A nanobody against a peptidyl-prolyl isomerase

A phenylalanine, following two prolines and an isoleucine, marked the site on our target, a peptidyl-prolyl cis-trans isomerase from Enterobacteriaceae. Nobody measured binding: every structure and outcome here was computed.

The target sequence was: MSNSPPSDGKRYQEEFAKQKGVILSQGAYSRIDSLGEGKINDDDIVTVTIKEMLTDGTVINDMAAEDKVLAQKLKTYPPIFLAAIRRLENHGTVTIVIPAERAYGAEGRPPKIPPGATMVYSVSIIDAVAATPSA

The starting nanobody was: QVQLQESGGGLVQPGGSLRLSCAASGRTKSSNNDSWFRQAPGKEREFVAVAFWFLPLGFYADSVQGRFTVSRDDAKNTVYLQMNSLKPEDTAVYYCAIYGESENKSEYDYWGQGTQVTVSS

Numbering runs sequentially along each chain. Binder residues are spelled out, and target residues take three-letter names. Each variant was compared with the reference, the best design so far.

The first variant changed phenylalanine 54 to asparagine and phenylalanine 59 to leucine in CDR2, with tyrosine 99 to tryptophan and tyrosine 108 to phenylalanine in CDR3. The originals touched Met63, Phe81, Gln72 and Thr76, respectively. As a result, much predicted affinity was lost. No reliable pose emerged to explain why.

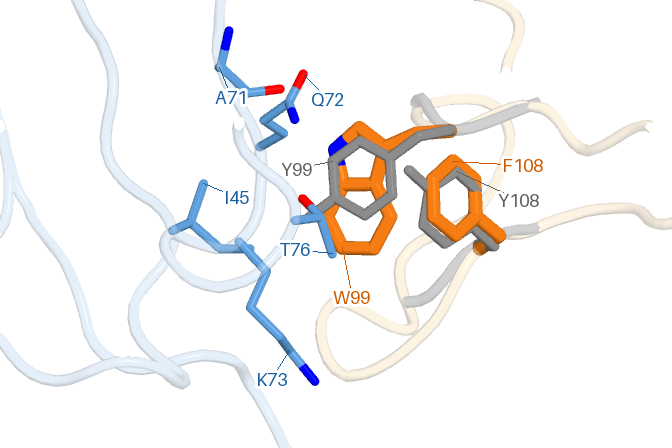
Tyrosine 99 to tryptophan and tyrosine 108 to phenylalanine on the earlier pose, with old side chains gray, new ones orange, and target residues, including Gln72 and Thr76, blue. In every panel, a dashed line is a polar contact in that particular model; only those that persist from model to model count as bonds in the text.

Next came tyrosine 99 to valine and tyrosine 108 to tryptophan. The former tyrosine hydrogen-bonded to the Lys73 backbone, and the latter rested on Thr76. Versus the reference, this was predicted to be an equally good binder. Valine lay against Gln72 and Thr76 while tryptophan grazed Thr76, suggesting that the bond was dispensable.

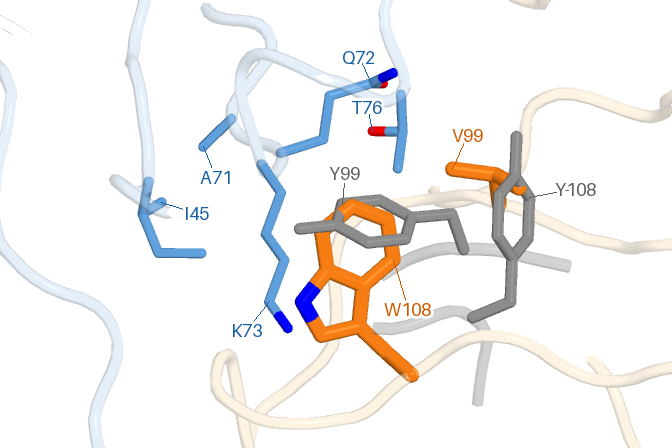
Tyrosine 99 to valine and tyrosine 108 to tryptophan, near Gln72, Lys73 and Thr76.

Asparagine 32 to valine, in CDR1, accompanied phenylalanine 59 to arginine and tyrosine 108 to histidine. The phenylalanine had covered Pro78, Ile80 and Phe81. Following these mutations, the target was expected to be bound about as well as before. Arginine met Thr76 in a different pose, which perhaps offset the lost hydrophobic packing.

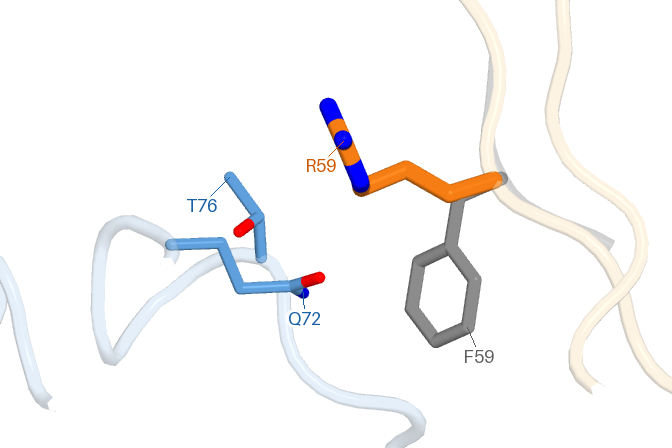
Phenylalanine 59 to arginine near Gln72 and Thr76, with the old binder on the new pose.

In CDR2, phenylalanine 54 to isoleucine came with proline 56 to glycine. The phenylalanine lay along Asn61, Asp62, Met63 and Glu66, the proline against Tyr104 and Arg109. Judged against the reference, the pair conferred greatly improved predicted binding and was carried forward. In a shifted pose, isoleucine kept Met63 and the glycine backbone hydrogen-bonded to Arg109. A more flexible loop may have settled better, though neither mutation was tested alone.

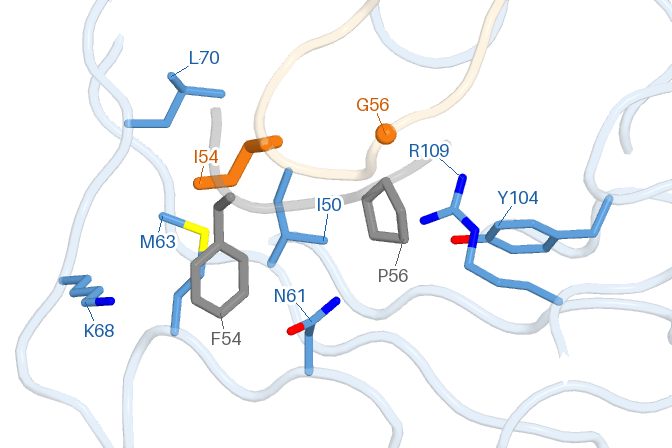
Phenylalanine 54 to isoleucine and proline 56 to glycine, near Met63, Tyr104 and Arg109.

Asparagine 33 to leucine was paired with glutamate 101 to threonine. The asparagine, in CDR1, hydrogen-bonded to the Thr76 backbone, while the glutamate, in CDR3, had no stable partner. Due to these mutations, the modelled interaction was severely undermined. Leucine touched Leu70 and Pro78 and threonine stayed free, so greasy contact apparently could not replace a polar one.

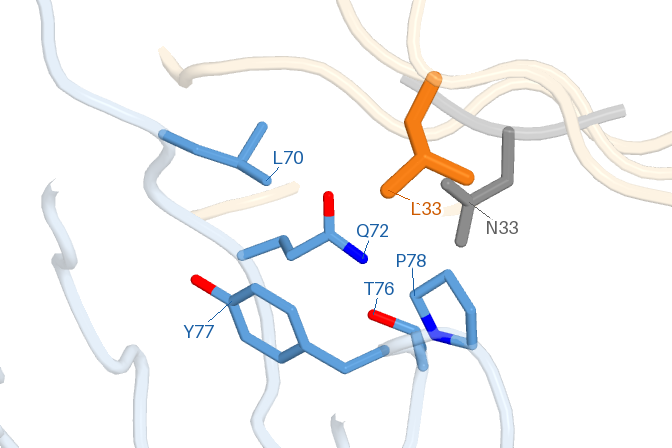
Asparagine 33 to leucine, near Leu70, Thr76 and Pro78.

Tyrosine 99 to phenylalanine removed a hydroxyl from a ring resting on Thr76, and glutamate 103 to leucine replaced an unengaged residue. Predicted affinity was neither gained nor lost. The ring kept Thr76, apparently needing no hydroxyl, and leucine reached Ile45 and Lys73 without evident benefit.

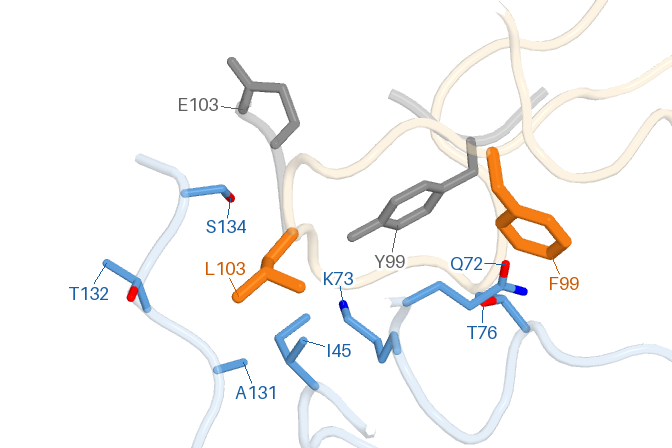
Tyrosine 99 to phenylalanine and glutamate 103 to leucine, near Ile45, Lys73 and Thr76.

Another variant combined leucine 55 to phenylalanine, leucine 57 to glutamine, asparagine 104 to aspartate and serine 106 to glutamate. Leucine 55 had contacted Phe81 and Tyr121, and leucine 57 Ala103 and Tyr104. Versus the reference, this was predicted to be the weaker binder. Phenylalanine reached Ile50, Glu52 and Asn61, glutamine hydrogen-bonded to Ala103 and Tyr104, and glutamate met Thr132. Those bonds may not have repaid the cost of stripping water from glutamine.

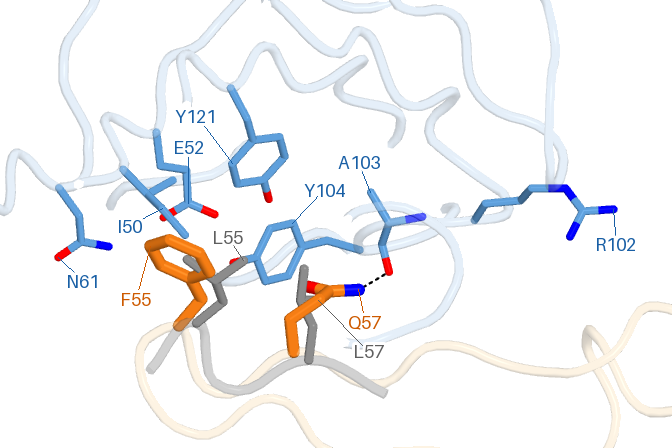
Leucine 55 to phenylalanine and leucine 57 to glutamine, near Ile50, Ala103 and Tyr104.

Isoleucine 54 to glycine and glycine 56 to alanine altered the partners of Met63 and Arg109. Afterwards, the target was expected to be bound far worse. Alanine kept the Arg109 bond and the new glycine bonded to Asn61, but the pose moved and position 54 lost Met63, possibly an important anchor.

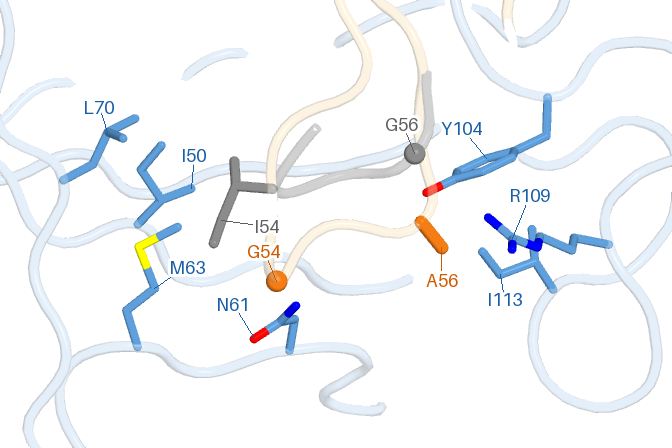
Isoleucine 54 to glycine and glycine 56 to alanine, near Asn61, Met63 and Arg109.

Then came phenylalanine 52 to tyrosine, glycine 56 to tryptophan, leucine 57 to phenylalanine and tyrosine 99 to tryptophan. Phenylalanine 52, in CDR2, had sat among Ile50, Leu70, Pro78 and Phe81. Together they conferred sharply diminished predicted binding. The placement was uncertain, but every residue grew, so crowding was plausible.

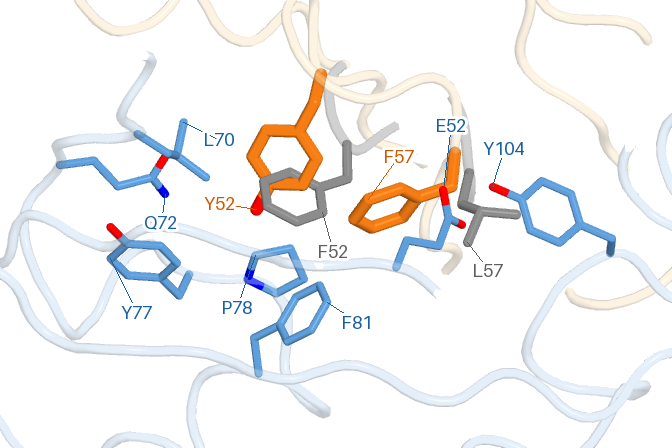
Phenylalanine 52 to tyrosine and leucine 57 to phenylalanine, near Leu70, Phe81 and Tyr104.

Phenylalanine 52 to valine came with asparagine 32 to serine, glutamate 103 to aspartate and glutamate 107 to proline. The asparagine had hydrogen-bonded to Gln72, and neither glutamate held the target. The computed interaction was badly undermined, leaving no dependable pose. Valine may have been too small, or proline may have distorted CDR3.

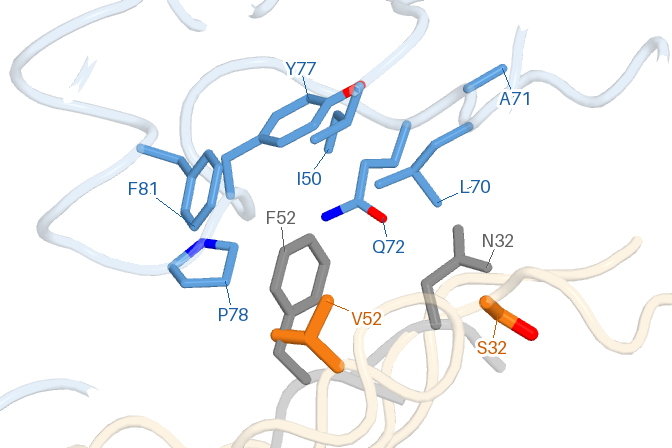
Phenylalanine 52 to valine and asparagine 32 to serine, near Leu70, Gln72 and Phe81.

Glycine 58 to arginine changed a residue skimming Arg102, and glutamate 107 to glycine changed a free one. As a result, predicted affinity stayed about level. Both replacements only brushed the target. Extra packing by leucines 55 and 57 perhaps balanced the loss of glycine 56's bond to Arg109.

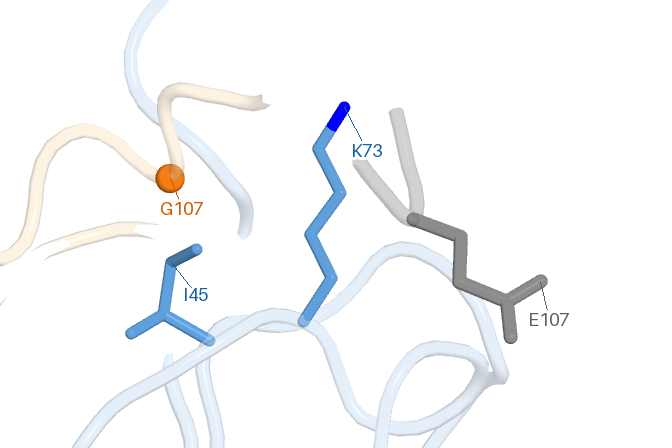
Glutamate 107 to glycine near Ile45 and Lys73, with the old binder on the new pose.

Asparagine 33 to leucine and glutamate 101 to threonine returned with glycine 58 to arginine, again replacing the amide bonded to Thr76. Versus the reference, this was predicted to be much the weaker binder. The pose shifted and leucine touched only Leu70, again hinting that position 33 needed polarity.

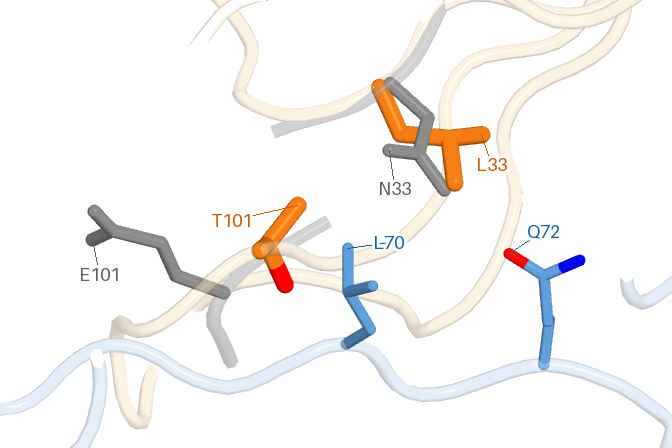
Asparagine 33 to leucine and glutamate 101 to threonine, with Leu70 and Gln72 and the old binder on the new pose.

Phenylalanine 52 to tyrosine and phenylalanine 59 to valine altered two rings on Pro78 and Phe81, alongside asparagine 104 to histidine, at an unengaged position. Following these mutations, the target was expected to be bound far worse. Without a trustworthy pose, contacts offered no explanation.

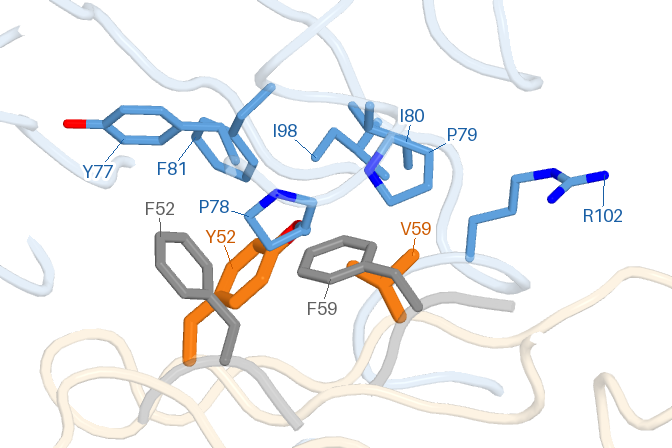
Phenylalanine 52 to tyrosine and phenylalanine 59 to valine, near Pro78, Ile80 and Phe81.

Phenylalanine 52 to tyrosine next joined leucine 55 to isoleucine, leucine 57 to lysine and asparagine 104 to aspartate. The first two originals shared Phe81, and the third touched Tyr104. This set conferred greatly diminished predicted binding. Tyrosine hydrogen-bonded to Gln72 and lysine stayed on Tyr104, but positions 52 and 55 both left Phe81. The added hydroxyl may have suited that hydrophobic patch poorly.

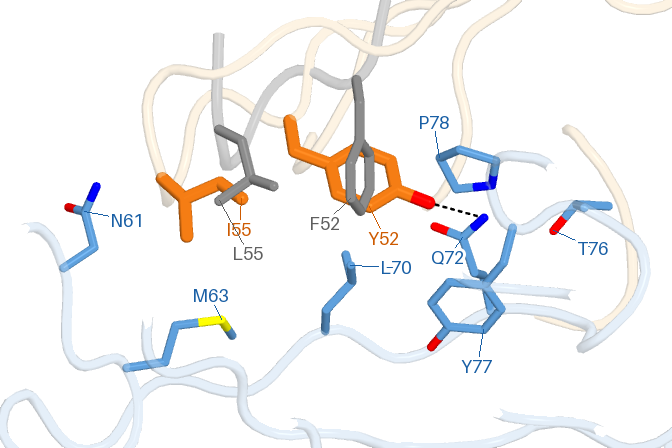
Phenylalanine 52 to tyrosine and leucine 55 to isoleucine, near Asn61, Gln72 and Pro78.

Serine 31 to asparagine was combined with glycine 58 to arginine, phenylalanine 59 to leucine and tyrosine 99 to phenylalanine. The serine had been free, while phenylalanine 59 covered Pro78, Ile80 and Phe81. Due to these mutations, the modelled interaction was reinforced, and this became the reference. In a shifted pose, asparagine 31 hydrogen-bonded to the Val69 backbone, leucine kept Pro78 and Phe81, and phenylalanine 99 met Gln72 and Thr76. Asparagine 33 let go of Thr76. The new bond may have helped, but no mutation was isolated.

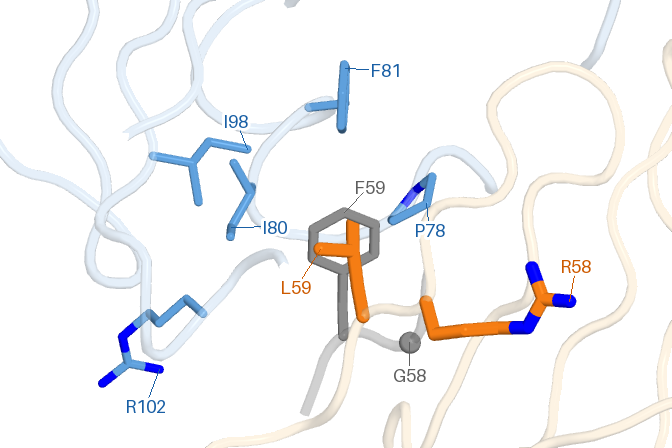
Phenylalanine 59 to leucine and glycine 58 to arginine, near Pro78, Phe81 and Arg102.

Phenylalanine 52 to isoleucine came with glutamate 101 to threonine and glutamate 107 to glycine. The ring lay on Leu70, Pro78 and Phe81, and the glutamates grazed Ala71 and Ser134. Predicted affinity was gained, and all three were kept. Isoleucine made only light contact, but threonine settled on Ile45 and Ala71, and framework tyrosine 60 and glutamine 65 hydrogen-bonded to Arg102. The gain may therefore have arisen away from position 52.

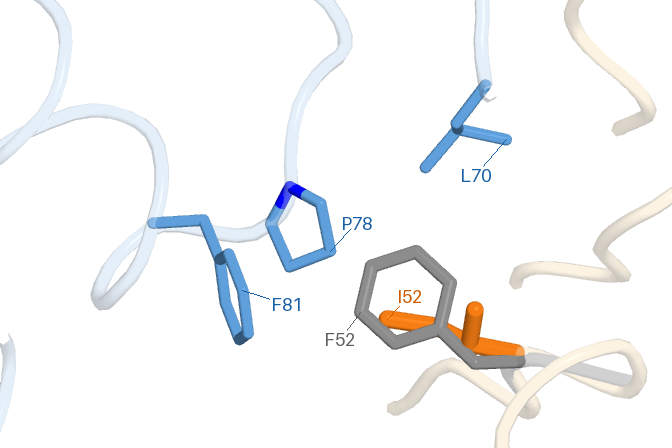
Phenylalanine 52 to isoleucine, near Leu70, Pro78 and Phe81.

Isoleucine 54 to glutamate accompanied leucine 57 to valine, phenylalanine 99 to threonine and glycine 100 to methionine. The isoleucine had touched Met63 and Lys68, the leucine Phe81, Tyr104 and Tyr121, and the other two lay by Gln72. Versus the reference, this was predicted to be a far weaker binder. No credible pose remained, so lost hydrophobic packing was only a guess.

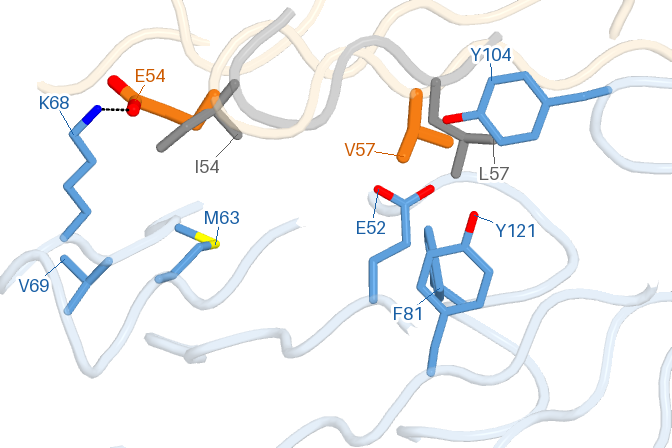
Leucine 57 to valine and isoleucine 54 to glutamate, near Met63, Phe81 and Tyr104.

The best design, predicted to bind far better than the start, thus carried asparagine 31, isoleucines 52 and 54, glycine 56, arginine 58, leucine 59, phenylalanine 99, threonine 101 and glycine 107.

Its sequence was: QVQLQESGGGLVQPGGSLRLSCAASGRTKSNNNDSWFRQAPGKEREFVAVAIWILGLRLYADSVQGRFTVSRDDAKNTVYLQMNSLKPEDTAVYYCAIFGTSENKSGYDYWGQGTQVTVSS

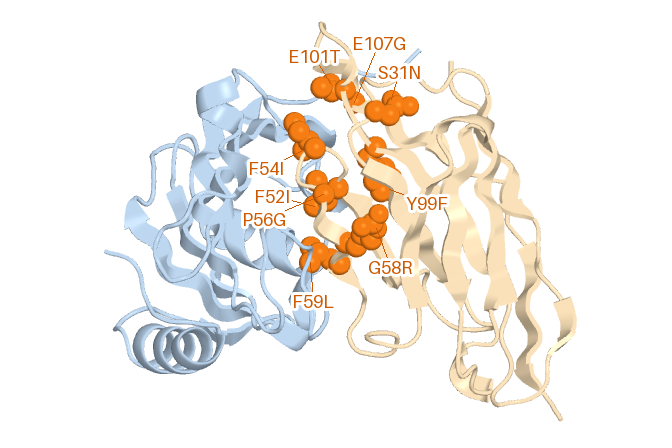
The final complex, with the target pale blue, the binder pale orange and mutated side chains as orange spheres.

What, then, did this target want? The predictions favored a hydrophobic CDR2: isoleucine 54 on Met63, leucine 55 on Ile50 and Met63, and leucines 57 and 59 around Phe81, with glycine 56 offering its backbone to Arg109. Around that core they favored polar partners, asparagine 33 for Gln72 and glutamine 65 for Arg102, plus CDR3 packing from phenylalanine 99 and threonine 101.

They disfavored variants with leucine at binder position 33, tyrosine or valine at 52, glycine or polar residues at 54, polar residues at 57, or tryptophan at 99. Those mutations always came with others, so each warning remained an inference.